# Minibinder mutations against the Decadevirus coat protein

The target is the coat protein of Decadevirus.

Target sequence: MSAQANITVFDGATTPVSHILVASGVKVLADGTQLALYREMLPGLPTKAQVRVEARQREFPTGVVETRFDVFVPVMESISGQNASGYTAAPKVAYEDRYAIVQYAHPRSTIATRRLAKQIGLNLGNNVTTSVAAVSAGIVDEAAVGLVFPS

Starting binder sequence: SDEEELYRQYLKASRELKEVVERDMRGELTEKQAYELLDKIFKKYPKAAENYVFVIIVSYRKN

Predicted structure:
């Protein structure tokens, strides 16, 4: 088992900015699902406004292993003014975008077949049209390909 | 052919898996309900479950 560690990723901005998803805990749910939580900790933003990632891994009775990453990006509503008592209105989420990458790997799959599926899926997602080496590192590869989940 | 039937099972399983993930993202399912539905899919399409790795990429905006 490997200890949970922070995740650093860059966005795709013209001047890329590093985003640190702080390791925020792991637990095993009642059904055996492993859950790892990650959240940005930007100063000046309430917790509900922070980007977070929820990683999950579970094995089905058939032996299929689900590895799932959900990315939540909240966008806050613009808030101005004060109520009659002088208090500023509490921050409110206007909407939340959610992006999920989910893999279902059968019990006969190998590291090679799991990496091929993951790499093609991610390359499609990022429109990679040139020859690039397969990635064999990082939390997505460790979990989805190596079946090693943070603890 | 057997190859054509296997591919048909794969397509059906993929479609059903995607629907469950989408329902879960919309908040329509508990974790237990989602797990039970996914387990049924793998039991319904055992050759697809034994022969393919599925990768599903979805997005959802909650207002």
């Amino acid at each position: 088992m490997s200890a949970q560690a922070n995740i650093t990723v860059f966005d795709g901005a013209t001047t890329p900015v590093s985003h640190i998803l702080v390791a925020s805990g792991v637990k095993v749910l009642a059904d055996g699902t492993q859950l790892a939580l990650y959240r940005e900790m930007l100063p000046g933003l309430p917790t509900k406004a922070q980007v977070r990632v929820e990683a999950r891994q579970r094995e089905f009775p058939t032996g299929v292993v689900e590895t799932r990453f959900d990315v939540f990006v909240p966008v806050m509503e613009s808030i101005s003014g004060q109520n009659a008592s002088g208090y500023t209105a509490a921050p409110k989420v206007a909407y939340e975008d959610r992006y999920a990458i989910v893999q279902y790997a059968h019990p006969r799959s190998t590291i090679a077949t799991r990496r091929l599926a993951k790499q093609i899926g991610l390359n499609l997602g990022n429109n990679v049209t040139t020859s690039v080496a397969a990635v064999s590192a990082g939390i997505v590869d460790e979990a989805a390909v190596g079946l090693v989940f943070p603890s | 052919s057997d190859e054509e039937e296997l591919y048909r099972q794969y397509l059906k399983a993929s479609r059903e898996l995607k629907e469950v993930v989408e329902r879960d993202m919309r908040g329509e399912l508990t974790e237990k309900q989602a797990y039970e539905l996914l387990d049924k899919i793998f039991k319904k399409y055992p050759k697809a479950a034994e022969n393919y790795v599925f990768v599903i990429i979805v997005s959802y905006r909650k207002n």

All structures and binding effects here are computed, and none has been tested experimentally.

## The strand beside target Tyr104

Step 1. With Phe54 to Tyr in place in the binder, predicted binding falls sharply. Phe54 packs against target Tyr104 and hydrogen-bonds to it, backbone to backbone. Tyrosine adds only a hydroxyl, yet the variant cannot be placed reliably, suggesting little tolerance for extra size or polarity.

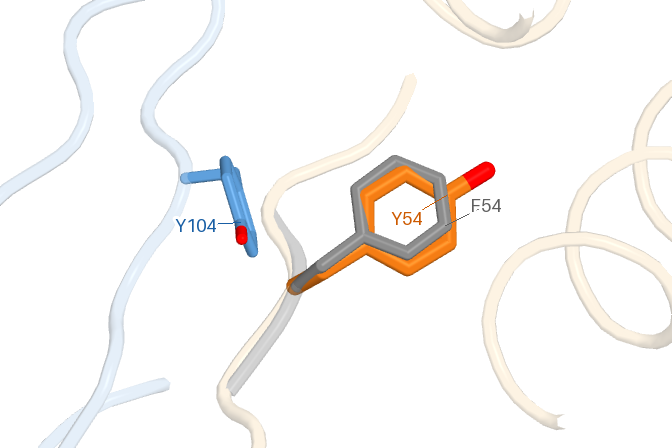
Binder Phe54 to Tyr beside target Tyr104, with the old side chain gray, the new one orange and target residues blue. Only one of the repeated predictions is pictured each time, with dashes for its possible hydrogen bonds; some don't hold up in repeat predictions, and the text doesn't count them.

Step 2. With the incumbent (still the starting design) as the baseline, Phe54 to Lys greatly lowers predicted affinity. The binding mode again becomes uncertain. A flexible, charged chain is probably a poor substitute for a nonpolar ring against target Tyr104.

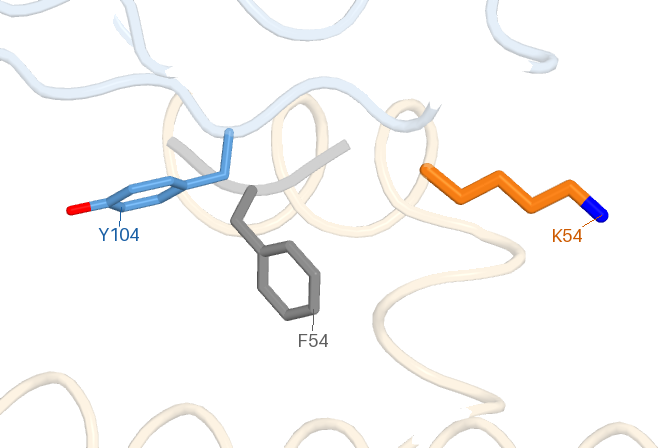
Phe54 to Lys, laid onto the earlier pose, beside target Tyr104.

## The helical face and the strand

Step 3. Introducing Met25 to Asp and Asn63 to Trp decreases predicted affinity. Met25, in the first helix, lies against target Arg98, Tyr99 and Ala100, while the terminal Asn63 only grazes target Ala94 and Tyr95. No dependable pose emerges. A short, charged aspartate may undo methionine's packing, but the two mutations are not separated.

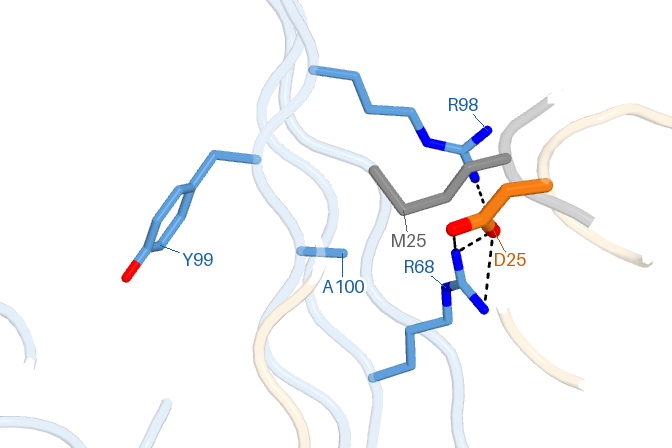
Met25 to Asp with target Arg68, Arg98, Tyr99 and Ala100.

Step 4. The variant with Leu17 to Arg and Leu38 to Met is set against the incumbent, and its predicted binding is far inferior. These leucines, one from each helix, meet target Tyr104, and Leu38 also touches target Phe60. The variant's placement is unresolved. Charge or added flexibility could each disturb this aromatic patch.

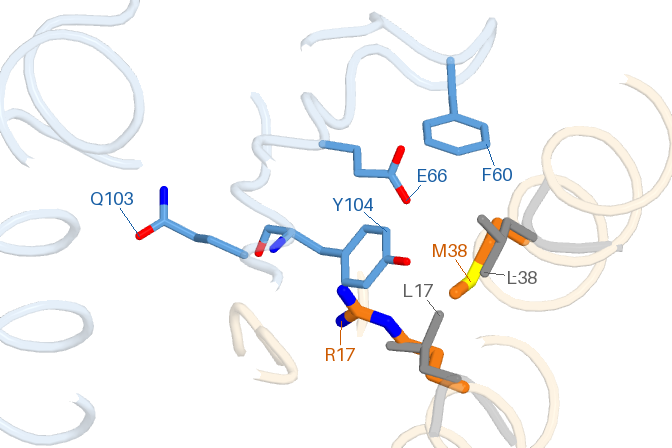
Leu17 to Arg and Leu38 to Met, laid onto the earlier pose, with target Phe60, Glu66, Gln103 and Tyr104.

Step 5. Should the binder carry Tyr35 to Trp and Leu38 to Phe, its affinity is expected to fall. Both sit in the second helix against target Phe60. Tyr35 also rests on target Arg58 and hydrogen-bonds to the backbone of target Glu59. The larger rings yield no convincing complex, perhaps through crowding.

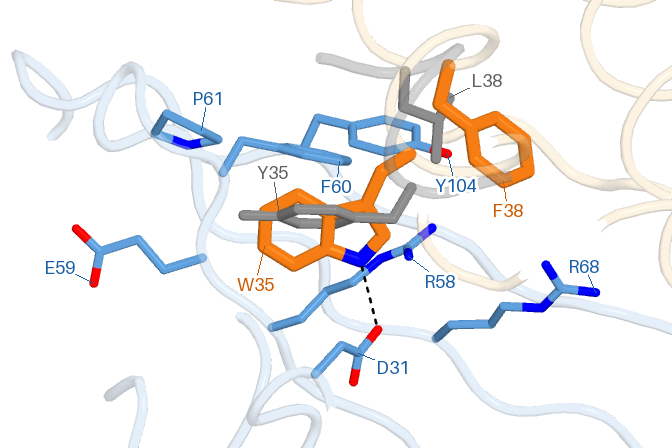
Tyr35 to Trp and Leu38 to Phe with target Arg58, Glu59, Phe60 and Pro61 among the surrounding residues.

Step 6. With Asp39 to Phe and Phe54 to Met in place, modeled binding drops steeply. Asp39, in the second helix, lies against target Phe60 and Pro61. A ring might seem suitable there, but the variant has no settled position. Losing Phe54 beside target Tyr104 could mask any benefit.

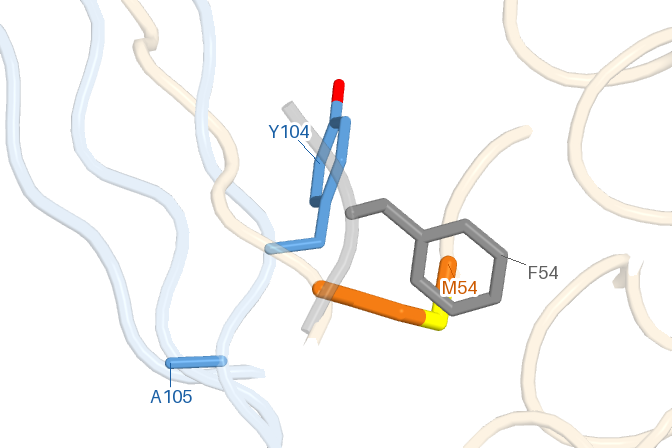
Phe54 to Met, laid onto the earlier pose, with target Tyr104 and Ala105.

Step 7. Relative to the incumbent, Ile57 to Lys lowers predicted affinity by a wide margin. Ile57 projects from the strand onto target Tyr99 and Ile101, whereas the lysine variant docks ambiguously. These hydrophobic neighbors probably favor isoleucine, whose branched side chain also suits a strand.

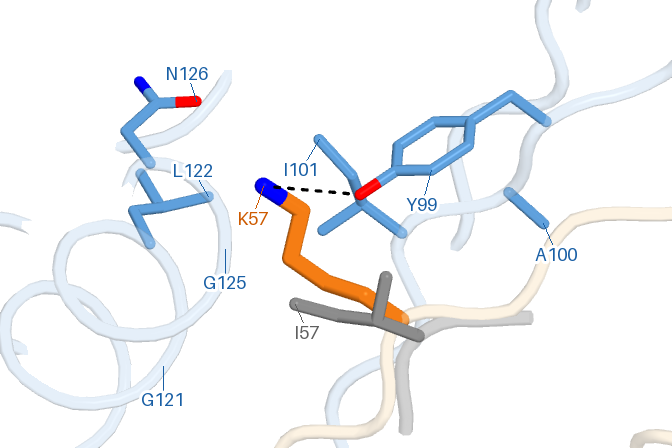
Ile57 to Lys with nearby target residues including Tyr99, Ile101 and Leu122.

Step 8. Introducing Val53 to Trp and Ile57 to Glu greatly decreases computed affinity. Val53, just before the strand, nestles against target Gln103, Ala105 and Ala117. The new contacts cannot be established. Tryptophan may be too large, and glutamate, like lysine before it, brings charge to the hydrophobic site at position 57.

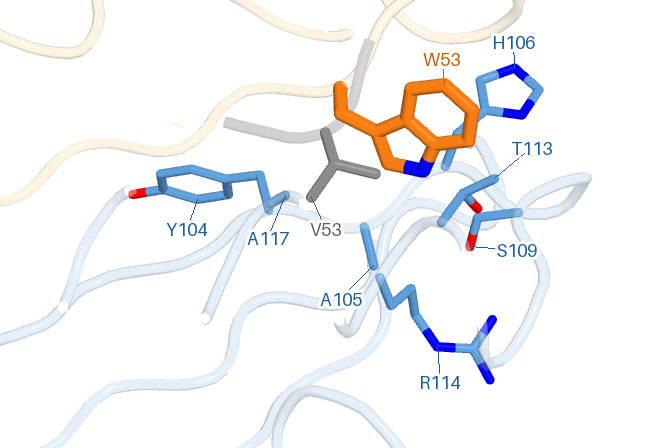
Val53 to Trp with target residues including Ala105, Thr113, Arg114 and Ala117.

## The connecting loop and the first helix

Step 9. Set against the incumbent, the Ala49 to Pro variant shows far superior predicted binding. Ala49, in the loop leading to the strand, brushes target Val64 and His106, and proline makes no persistent contact in this model. Elsewhere, binder Val21 gains packing on target Tyr104, and binder Val53 on target Arg114. Binder Tyr35 loses its hydrogen bond to target Glu59, and binder Lys43 leaves target Thr62.

Proline restricts the backbone, so it may hold the loop in a shape that seats the helices and strand better. This variant becomes the incumbent, and Pro49 is carried forward.

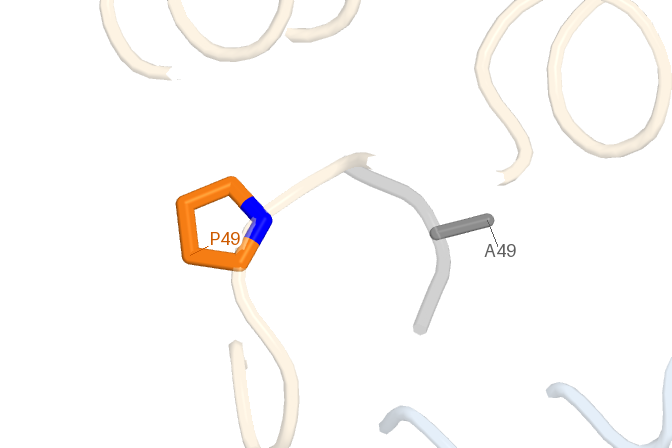
Ala49 to Pro, with the old binder laid onto the new pose and no target residue close enough to draw.

Step 10. Should the binder carry Arg15 to Lys, its predicted affinity holds about steady. Neither side chain at this first-helix position keeps in touch with the target, and the positive charge is preserved. The mutation is not adopted at this step.

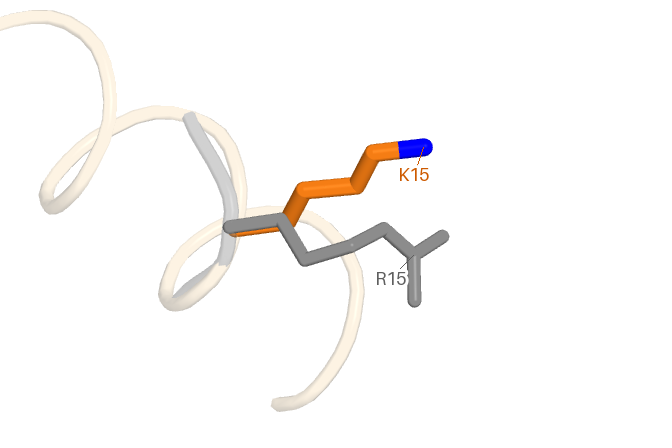
Arg15 to Lys, with no target residue close enough to draw.

Step 11. With Glu3 to Asp in place, predicted binding falls sharply. Neither residue, near the start of the first helix, has a lasting target contact, so the interface does not explain the result. Aspartate's weaker preference for helices is one possibility.

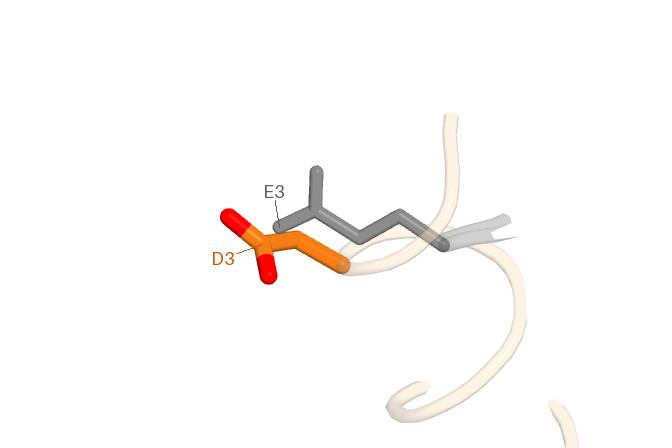
Glu3 to Asp, with no target residue near enough to show.

Step 12. With the incumbent as the baseline, Tyr52 to Ile greatly lowers modeled affinity. Tyr52, in the loop, only skims target Tyr104 and His106, yet its replacement leaves the pose in doubt. Such light contact explains little, though the ring may support the loop's shape.

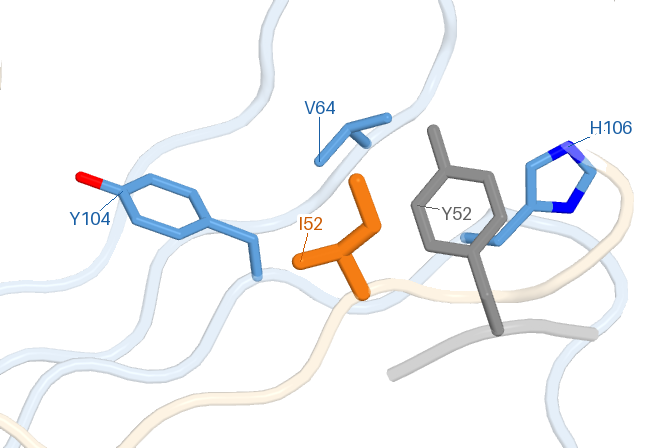
Tyr52 to Ile, laid onto the earlier pose, with target Val64, Tyr104 and His106.

## The strand and its neighbors

Step 13. Introducing Tyr60 to Lys markedly decreases predicted affinity. Tyr60 pairs through its backbone with target Arg98. Lysine could in principle do the same, but the variant finds no reliable placement. The aromatic side chain may help hold the strand in shape.

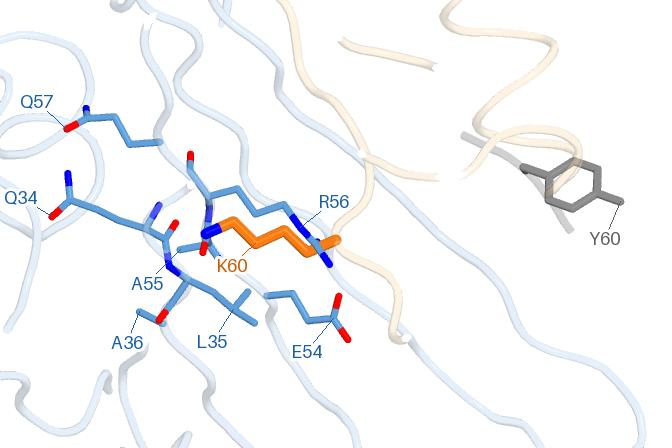
Tyr60 to Lys, laid onto the earlier pose, with target residues including Leu35, Ala55 and Arg56.

Step 14. The Val53 to Phe variant is compared with the incumbent, and its computed binding is much inferior. Valine now fits among target Gln103, Ala105, Arg114 and Ala117, while phenylalanine gives no well-defined complex. Together with the earlier tryptophan variant, this suggests that the site lacks room for a ring.

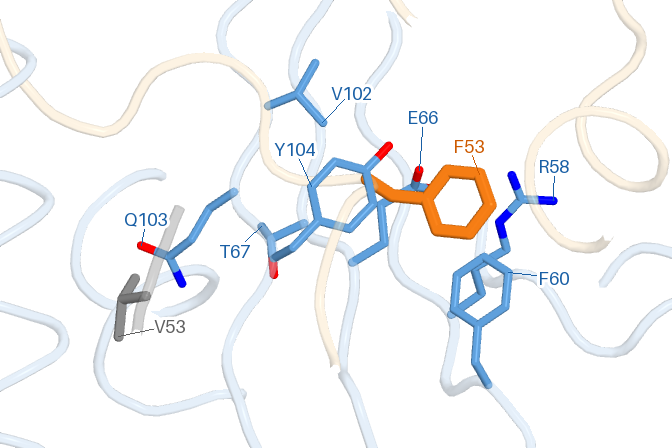
Val53 to Phe, laid onto the earlier pose, with target residues including Phe60, Val102, Gln103 and Tyr104.

Step 15. Should the binder carry Phe54 to Leu and Val58 to Asp, its affinity is expected to fall steeply. These positions make backbone hydrogen bonds with target Tyr104 and Ala100, respectively, and the variant's docking is uncertain. Leucine gives up the ring packing, and aspartate is a poor strand former, so either could contribute.

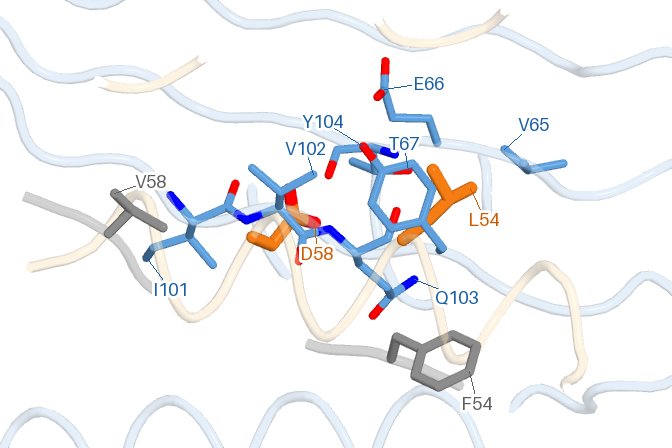
Phe54 to Leu and Val58 to Asp, laid onto the earlier pose, with target residues including Ile101, Val102 and Tyr104.

Step 16. With Asn51 to Gln in place, predicted binding drops substantially. Neither amide holds a target contact, but nearby binder Val53 loses its packing on target Arg114. The longer side chain may alter the loop's geometry.

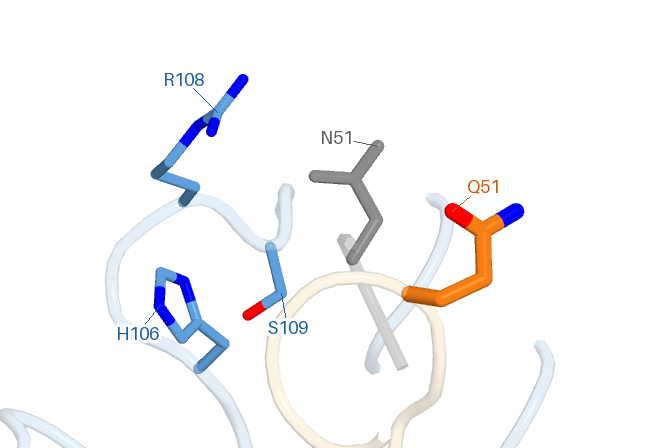
Asn51 to Gln with target His106, Arg108 and Ser109.

Step 17. Relative to the incumbent, Asp24 to Asn with Glu50 to Met greatly lowers predicted affinity. Asp24, in the first helix, forms a salt bridge with target Arg68, and Glu50, in the loop, lightly touches target Arg108. The variant has no trustworthy pose. Both mutations remove a negative charge near an arginine, which plausibly costs attraction.

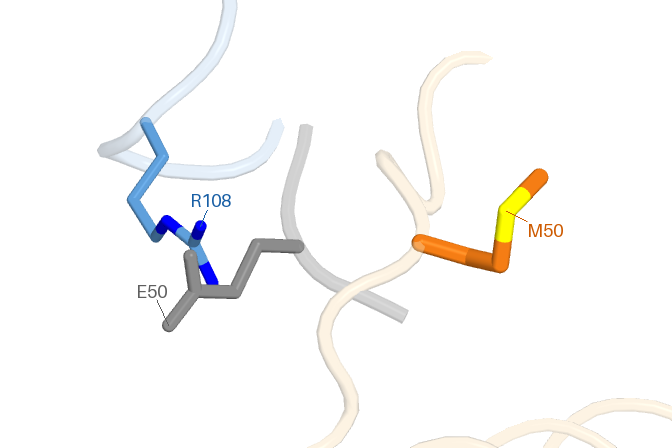
Glu50 to Met beside target Arg108.

Step 18. Introducing Arg15 to Lys and Ala48 to Val increases predicted affinity. Neither position steadily contacts the target, before or after. Binder Lys62 gains packing on target Arg98, while binder Tyr35 loses it on target Arg58. Since Lys15 alone made little difference, the gain likely comes from Val48 or the combination, perhaps through firmer packing within the binder's loop. Both mutations enter the new incumbent.

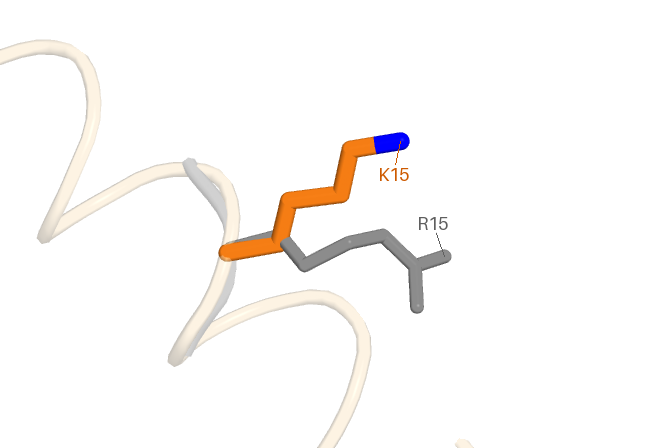
Arg15 to Lys, with no target residue within drawing range.

Step 19. The variant with Arg61 to Ser and Asn63 to Lys is set against the incumbent, and its predicted binding is far inferior. Arg61 packs on target Tyr95 and forms a salt bridge with target Asp97, whereas serine offers only a hydrogen bond to Asp97. Position 63 grazes target Ala94 and Tyr95 either way. Binder Ile57 also loses contact with target Ile101, and binder Lys62 with the side chain of target Arg98. Losing the long, charged arginine is the likelier cause, though it is not tested alone.

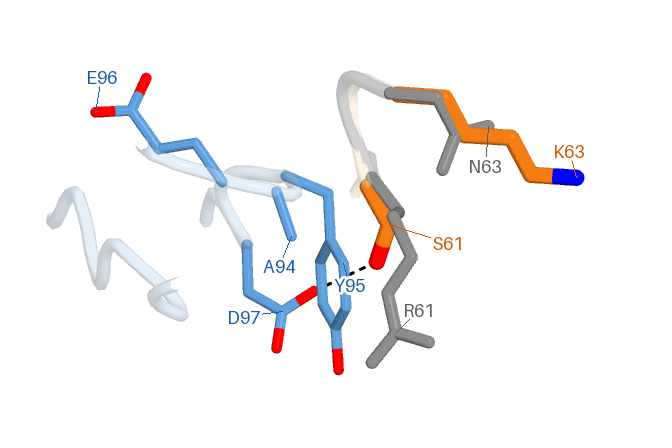
Arg61 to Ser and Asn63 to Lys with target Ala94, Tyr95, Glu96 and Asp97.

## The interface as a whole

The best design carries Arg15 to Lys, Ala48 to Val and Ala49 to Pro. Its predicted binding is far better than the start's, and its interface is modeled with confidence. In this complex, binder Pro49 rests on target Val64, and binder Glu50 forms a salt bridge with target Arg108.

Final binder sequence: SDEEELYRQYLKASKELKEVVERDMRGELTEKQAYELLDKIFKKYPKVPENYVFVIIVSYRKN

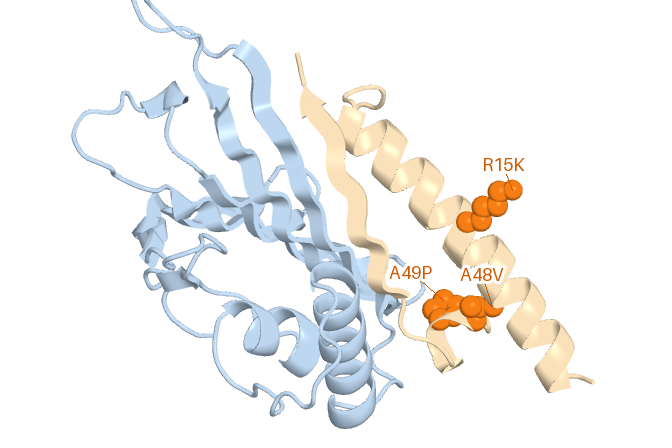
The final complex, with the target pale blue, the binder pale orange and side chains that differ from the start as orange spheres.

The predictions favor a binder strand that pairs with the target's backbone from Glu96 to Tyr104, through binder positions 54, 56, 58, 60 and 62. They favor phenylalanine at 54, tyrosine at 60, a compact valine at 53 and a hydrophobic isoleucine at 57. On the helices, nonpolar Leu17, Val21, Leu38 and Phe42, along with Tyr35, cover target Phe60 and Tyr104, while Met25 covers target Arg98 to Ala100.

The modeled salt bridges call for acidic binder residues at 24, 31 and 50, facing target Arg68, Arg56 and Arg108, and for arginine at 61, facing target Asp97. In the loop, the predictions favor proline at 49 and probably valine at 48, with Asn51 and Tyr52 retained.

They disfavor charge at hydrophobic contacts, rings at 53, and every tested replacement of Phe54. Even conservative mutations that make no target contact, as at Glu3 and Asn51, can carry a large predicted cost.